Target, the DNA mismatch repair protein MutS from Mycoplasmatota (possibly a single domain): MFCIDLHGYDVNQAISKLEIALFEAQEQGYDMLEIITGNGMGVLKVVVEEYLREGNYEWEIERQGVYLVYLQN

Starting binder, a 122-residue nanobody (VHH): QVQLQESGGGLVQAGGSLRLSCAAAGRSISSYIMGWFRQAPGKEREFVGTMGARVNFTYYADSVKGRFIISRDNAKNTVYLQMNSLKPEDTAVYYCAAKDIRDTSGVEYDYWGQGTQVTVSS

This is the structural model for those sequences.
Amino acid sequence: MFCIDLHGYDVNQAISKLEIALFEAQEQGYDMLEIITGNGMGVLKVVVEEYLREGNYEWEIERQGVYLVYLQN
Amino acid sequence: QVQLQESGGGLVQAGGSLRLSCAAAGRSISSYIMGWFRQAPGKEREFVGTMGARVNFTYYADSVKGRFIISRDNAKNTVYLQMNSLKPEDTAVYYCAAKDIRDTSGVEYDYWGQGTQVTVSS
């Protein structure tokens, strides 16, 4: 499973890391991406959820601060 | 590599509008995260907003949210910043920046334009 950790990044950096990871995971044929935002960064949670919604990704909360994204490949 | 050139800056009255353009050359921007930054004299460069490469997702600094709109035209290889309800505190040099999502070596914008001056008078 492809996994990224966004905690510790500012929002601008987190968006970059997310976009790179989605491209890389799909290029390498992964069927899922795990995203860790951490518990103390409310803004990253909002940004990740909004990004996934705008991109029409299928996703769920695996656990608090962790998102699971289903990739179409 | 990609080369960026901003244009459309100038002098505008408070409350007015201005549209900046960032023309790209060398590579298609379709795989690039595009960002706008600004720097006022004696201040650190400030994030203004970003637009994703693969997803039509935009994110804005709180100081400009609701007033500024980023758009892109991949066919013209250009990104735009529409600035509305301008305030004197928006006075700065505005920079366009790009990050190739295929470059996994870091998360920072690697390519920068020369900047265009925006001056908002009271």

The site was largely helical, formed by the target stretches from Y9 to Q26 and from V43 to Y57. The starting nanobody met it mainly through its CDR2 and CDR3 loops, with further contacts from CDR1 and the framework. Residues are numbered sequentially along each chain, not by an antibody scheme. All structures and binding outcomes described here were computed, and none was measured in a laboratory. Each mutant was made from, and compared with, the best design so far, termed the incumbent.

## Mutant 1: position 59

Changing Y to D at position 59, in CDR2, gave a poorer predicted binder, and the starting design remained the incumbent. The tyrosine had lain against target V11, I15 and V47, whereas aspartate reached only V11. A short, charged side chain probably suited this hydrophobic patch less well than a broad aromatic ring.

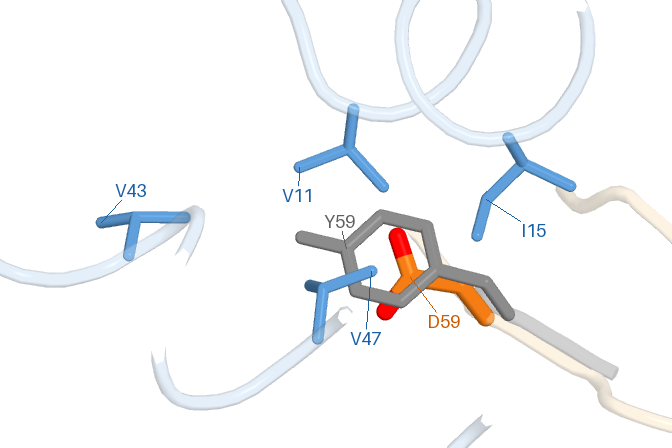
Y to D at binder position 59 near target V11, I15, V43 and V47, with the old side chain in gray, the new one in orange and target residues in blue. These views use one predicted model apiece and draw its polar contacts as dashes; the description keeps to bonds found in a majority of the models.

## Mutant 2: position 57

With F to L at position 57, in CDR2, predicted binding was essentially unchanged, and the mutation was not kept. Leucine retained the contacts with target E50 and Y51 but lost those with I15 and V47. Binder I101 also drew away from target I20 and F23. The smaller hydrophobic residue apparently sufficed despite these losses.

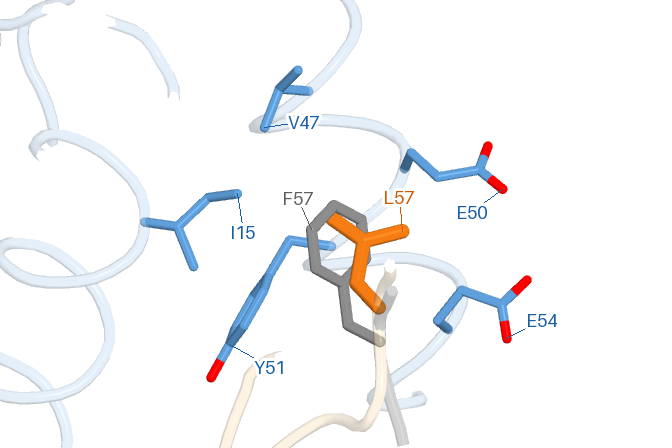
F to L at binder position 57, with target I15, V47, E50, Y51 and E54.

## Mutant 3: positions 54 and 104

The combination of R to T at position 54 (CDR2) and T to I at position 104 (CDR3) ranked level with the incumbent and was set aside. Threonine 54 kept the backbone hydrogen bond to target E19 and added a second bond to it, but gave up arginine's contact with target F23 and hydrogen bond to Q26. Isoleucine 104 still rested on target I20, though no longer on E24. Gains and losses may have cancelled.

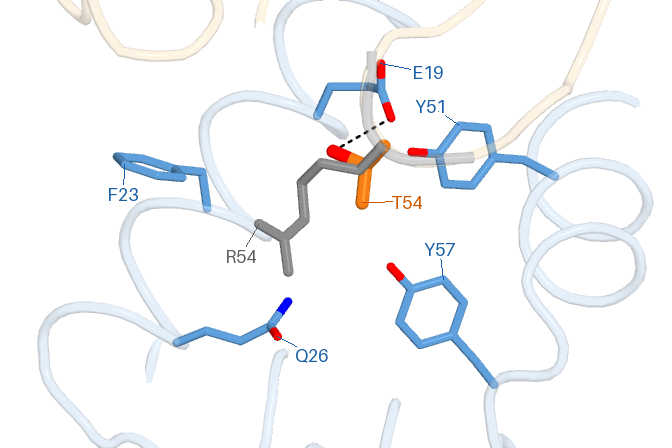
R to T at binder position 54, with target E19, F23, Q26, Y51 and Y57.

## Mutant 4: positions 104 and 108

A mutant carrying T to P at position 104 and E to D at position 108, both in CDR3, was predicted to bind better and became the incumbent. Proline only grazed target I20 and E24, against which threonine had packed, while aspartate preserved glutamate's hydrogen bond to target Q13. Binder Y59 lost its contact with target I15. These contacts did not explain the gain. Proline may have stiffened the loop, or the shorter acid may have bonded at less cost in flexibility, but neither mutation was tested alone.

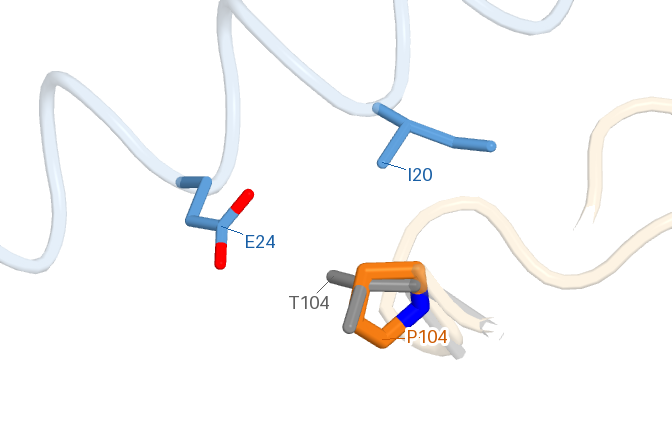
T to P at binder position 104, with target I20 and E24.

## Mutant 5: positions 102 and 103

Introducing R to Y at position 102 together with D to S at position 103, in CDR3, produced a much poorer predicted binder, which was discarded. Tyrosine lay against target F23 as arginine had, and serine lost aspartate's marginal contact with target I20. Nearby, binder I101 came away from target E19 and I20, and binder R54 traded target L22 for F23. The loop may have been seated differently, though the effect could not be assigned to either mutation.

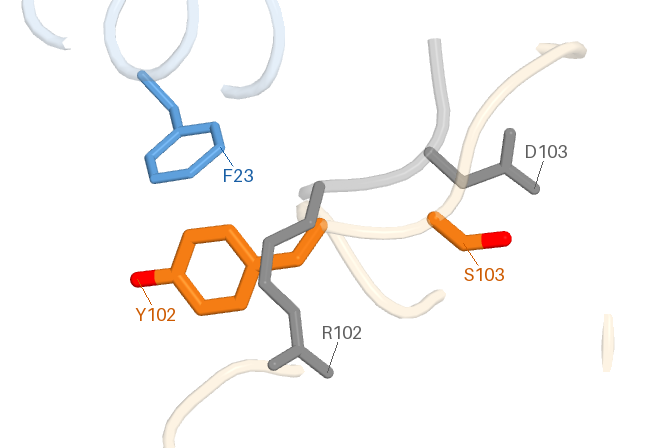
R to Y at binder position 102 and D to S at position 103, with target F23.

## Mutant 6: position 50

The mutation T to S at position 50, in CDR2, made no clear difference to predicted binding and was not retained. Threonine had lightly touched target N12 and I15. Serine, one methyl group smaller, made no lasting contact, while binder Y59 regained target I15. The methyl group seemed to contribute little in this setting.

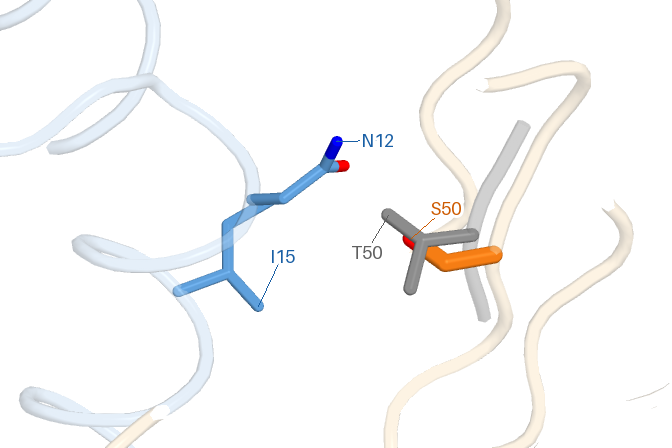
T to S at binder position 50, with target N12 and I15.

## Mutant 7: position 102

On its own, R to F at position 102 ranked lower, leaving mutant 4 as the incumbent. Phenylalanine kept the contact with target F23, but binder I101 lost target I20 and F23. Binder I33 gained target I15, and binder V107 packed against target S16. Together with mutant 5, this suggested that a rigid ring fitted here less well than a flexible chain. The shift of I101 was not a sufficient explanation, since mutant 2 had tolerated the same losses.

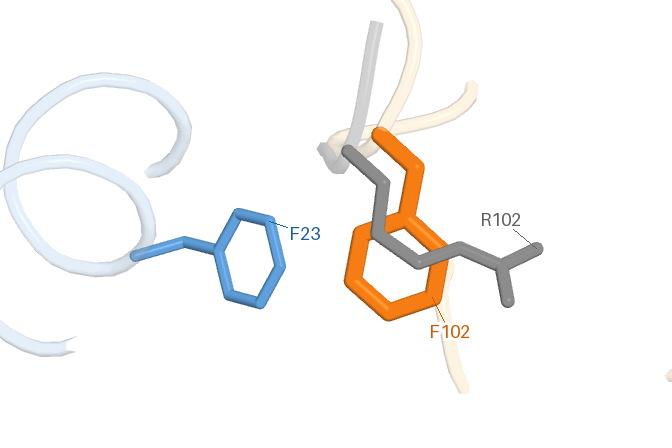
R to F at binder position 102, with target F23.

## Mutant 8: position 52

Replacing glycine in CDR2, G to M at position 52, yielded a better predicted binder. This became the incumbent, carrying P104 and D108 forward. Glycine had made only glancing contact with target E19, whereas methionine packed against target I15 and Y51. The flexible, nonpolar side chain probably filled a vacant space between the two helical stretches of the site.

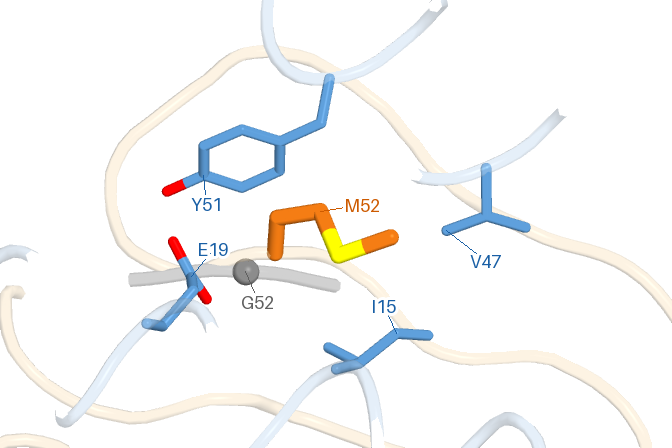
G to M at binder position 52, with target I15, E19, V47 and Y51.

## Mutant 9: position 33

The mutant with I to P at position 33, in CDR1, was predicted to bind far worse and was rejected. Isoleucine had packed against target I15, S16 and E19, but proline merely brushed S16 and E19. Lost packing at the center of the site was a likely cause. Proline also lacks a backbone NH and may have distorted the binder locally.

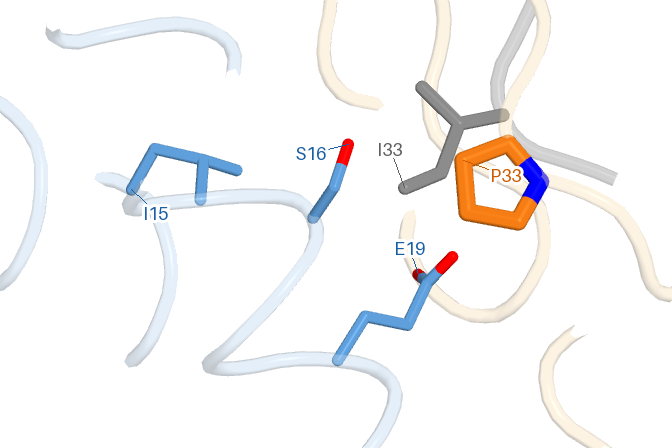
I to P at binder position 33, with target I15, S16 and E19.

## Mutant 10: positions 28 and 106

Pairing S to P at position 28 (CDR1) with G to A at position 106 (CDR3) left the ranking about the same, and neither was kept. Position 28 had no sustained target contact before or after, and alanine 106 lost glycine's faint contact with target I20. The hydrogen bond from binder R54 to target Q26 also disappeared without evident cost. Both mutated positions appeared peripheral.

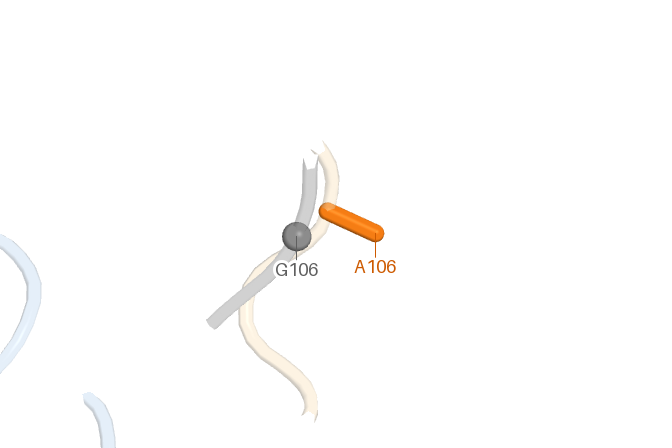
G to A at binder position 106, with no target residue close enough to be drawn.

## Mutant 11: position 109

After Y to W at position 109, in CDR3, the design was neither a better nor a poorer predicted binder, so the incumbent stood. Tyrosine had only skimmed target N12 in the incumbent, and the larger tryptophan found no stable contact. Binder R54 again lost its bond to target Q26. Extra aromatic surface presumably offered nothing where it did not meet the target.

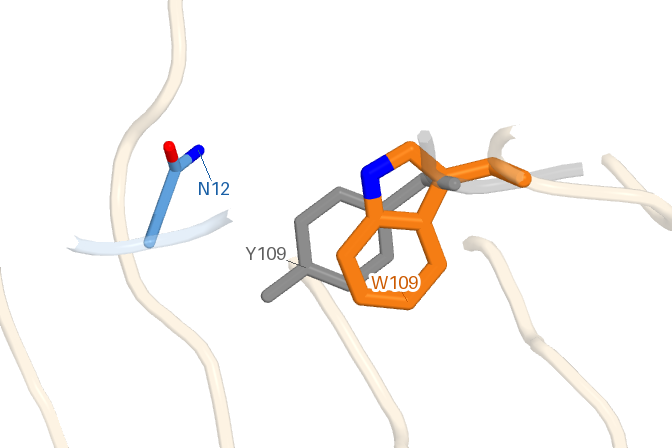
Y to W at binder position 109, with target N12.

## Mutant 12: positions 102 and 107

Two CDR3 mutations, R to M at position 102 and V to R at position 107, together ranked on a par with the incumbent and were not adopted. Methionine maintained the contact with target F23, consistent with a preference for a flexible chain there. Arginine 107 lost all of valine's interactions, namely packing against target Y9, Q13 and K17 and a backbone hydrogen bond to S16. The contacts did not explain why so large a loss was tolerated, and compensation by methionine could not be excluded.

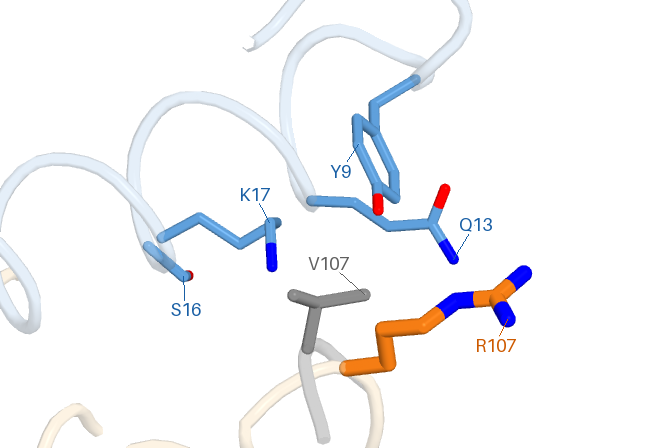
V to R at binder position 107, with target Y9, Q13, S16 and K17.

## Mutant 13: position 52

The mutation M to K at position 52 was predicted to bind worse, and methionine was retained. Lysine still lay against target I15 and Y51, and added hydrogen bonds to target S16 and to both the side chain and backbone of N12. Binder Y109 gained a bond to target N12, while binder Y59 lost target V47. The cost of burying a charge in a largely nonpolar space plausibly outweighed the new bonds.

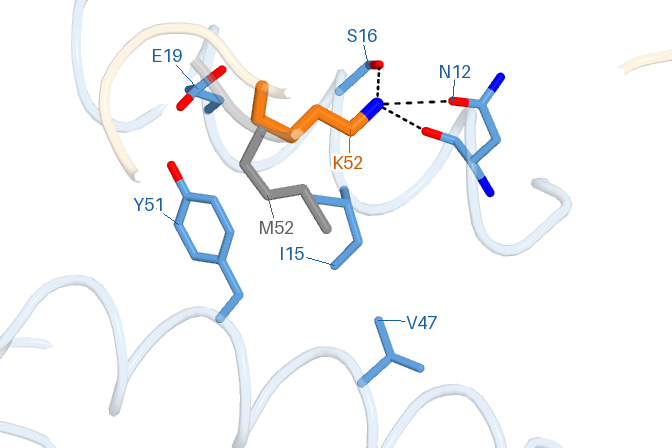
M to K at binder position 52, with target N12, I15, S16, E19, V47 and Y51.

## Mutant 14: position 52

With M to P at position 52, predicted binding stayed about level, and the incumbent was unchanged. Proline kept the contact with target Y51 but not with I15, which binder Y59 picked up instead. Considered alongside glycine and lysine, this suggested that nonpolar bulk mattered more here than the exact side chain.

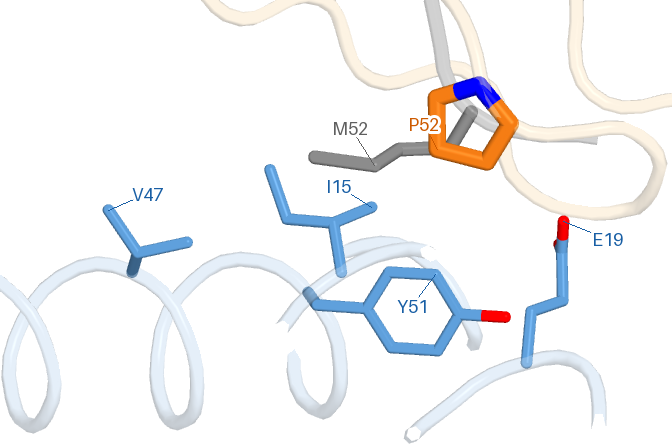
M to P at binder position 52, with target I15, E19, V47 and Y51.

## Mutant 15: positions 31 and 106

A mutant combining S to T at position 31 (CDR1) and G to A at position 106 (CDR3) ranked much as the incumbent did and was dropped. Neither residue at position 31 engaged the target consistently, and alanine 106, like glycine, just grazed target I20. The bond between binder R54 and target Q26 was lost once more, further suggesting that it was dispensable.

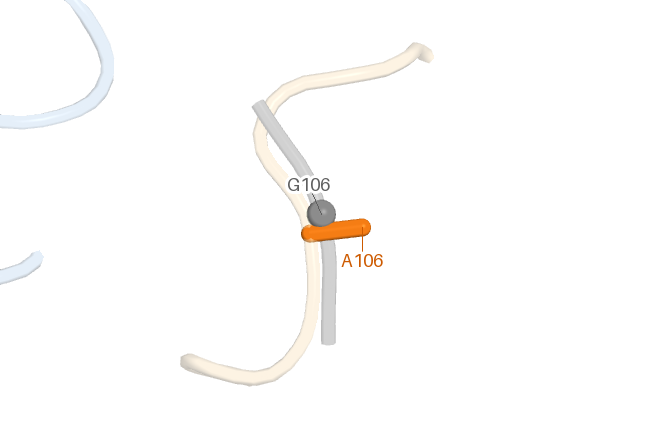
G to A at binder position 106, with no target residue near enough to be shown.

## Mutant 16: position 57

Changing F to M at position 57 had no appreciable effect on predicted binding, and phenylalanine was kept. Methionine reproduced the ring's contacts with target V47, E50 and Y51. As with leucine earlier, a sizeable hydrophobic side chain seemed adequate without being aromatic.

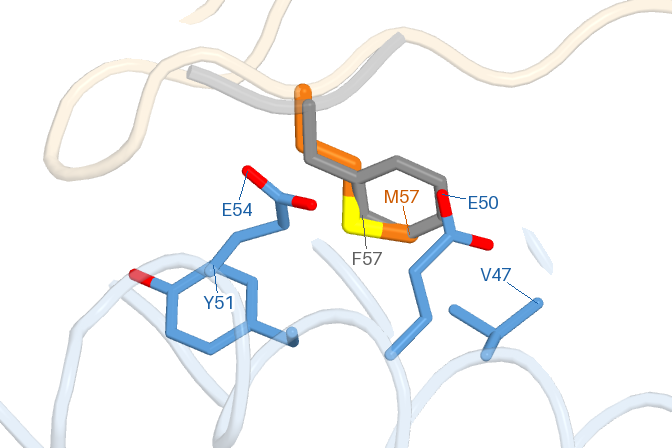
F to M at binder position 57, with target V47, E50, Y51 and E54.

## Final design and requirements of the site

The best design was mutant 8, carrying G to M at position 52, T to P at position 104 and E to D at position 108. It ranked far higher than the starting design, and its interface was predicted with confidence.

Final sequence: QVQLQESGGGLVQAGGSLRLSCAAAGRSISSYIMGWFRQAPGKEREFVGTMMARVNFTYYADSVKGRFIISRDNAKNTVYLQMNSLKPEDTAVYYCAAKDIRDPSGVDYDYWGQGTQVTVSS

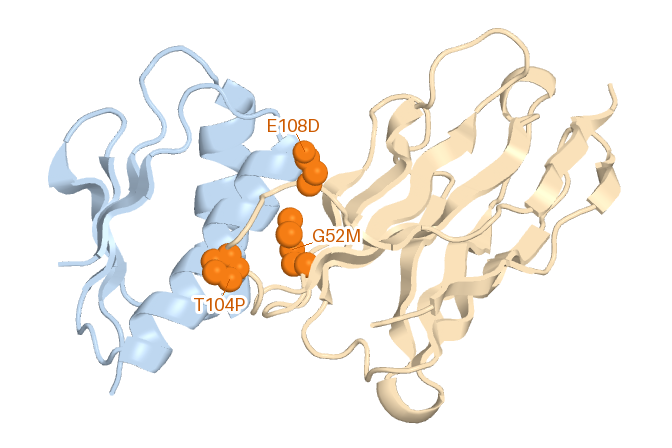
The final complex, with the target in pale blue, the binder in pale orange and the side chains that differ from the start as orange spheres.

The predictions favored nonpolar coverage of target V11, I15, V47 and Y51. On the binder, this meant isoleucine at 33, methionine (or, about equally, proline) at 52 and tyrosine at 59, with phenylalanine, leucine or methionine at 57. In CDR3, they favored a flexible chain at 102 against target F23, and P104 and D108 as a pair.

Polar anchoring in the final model included backbone hydrogen bonds from binder A53 and R54 to target E19, and bonds from binder T50 to target N12 and binder D108 to target Q13. Binder V55 and I101 added packing but were never varied. Binder V107 made several contacts, yet its replacement was tolerated in a double mutant, and the substitutions tried at 28, 31, 50, 106 and 109 changed little.

The predictions disfavored lysine at binder position 52 and aspartate at 59, both of which brought charge to the hydrophobic patch, as well as proline at 33 and an aromatic ring at 102. At this site, they rewarded filling nonpolar space more than adding hydrogen bonds with a charged side chain.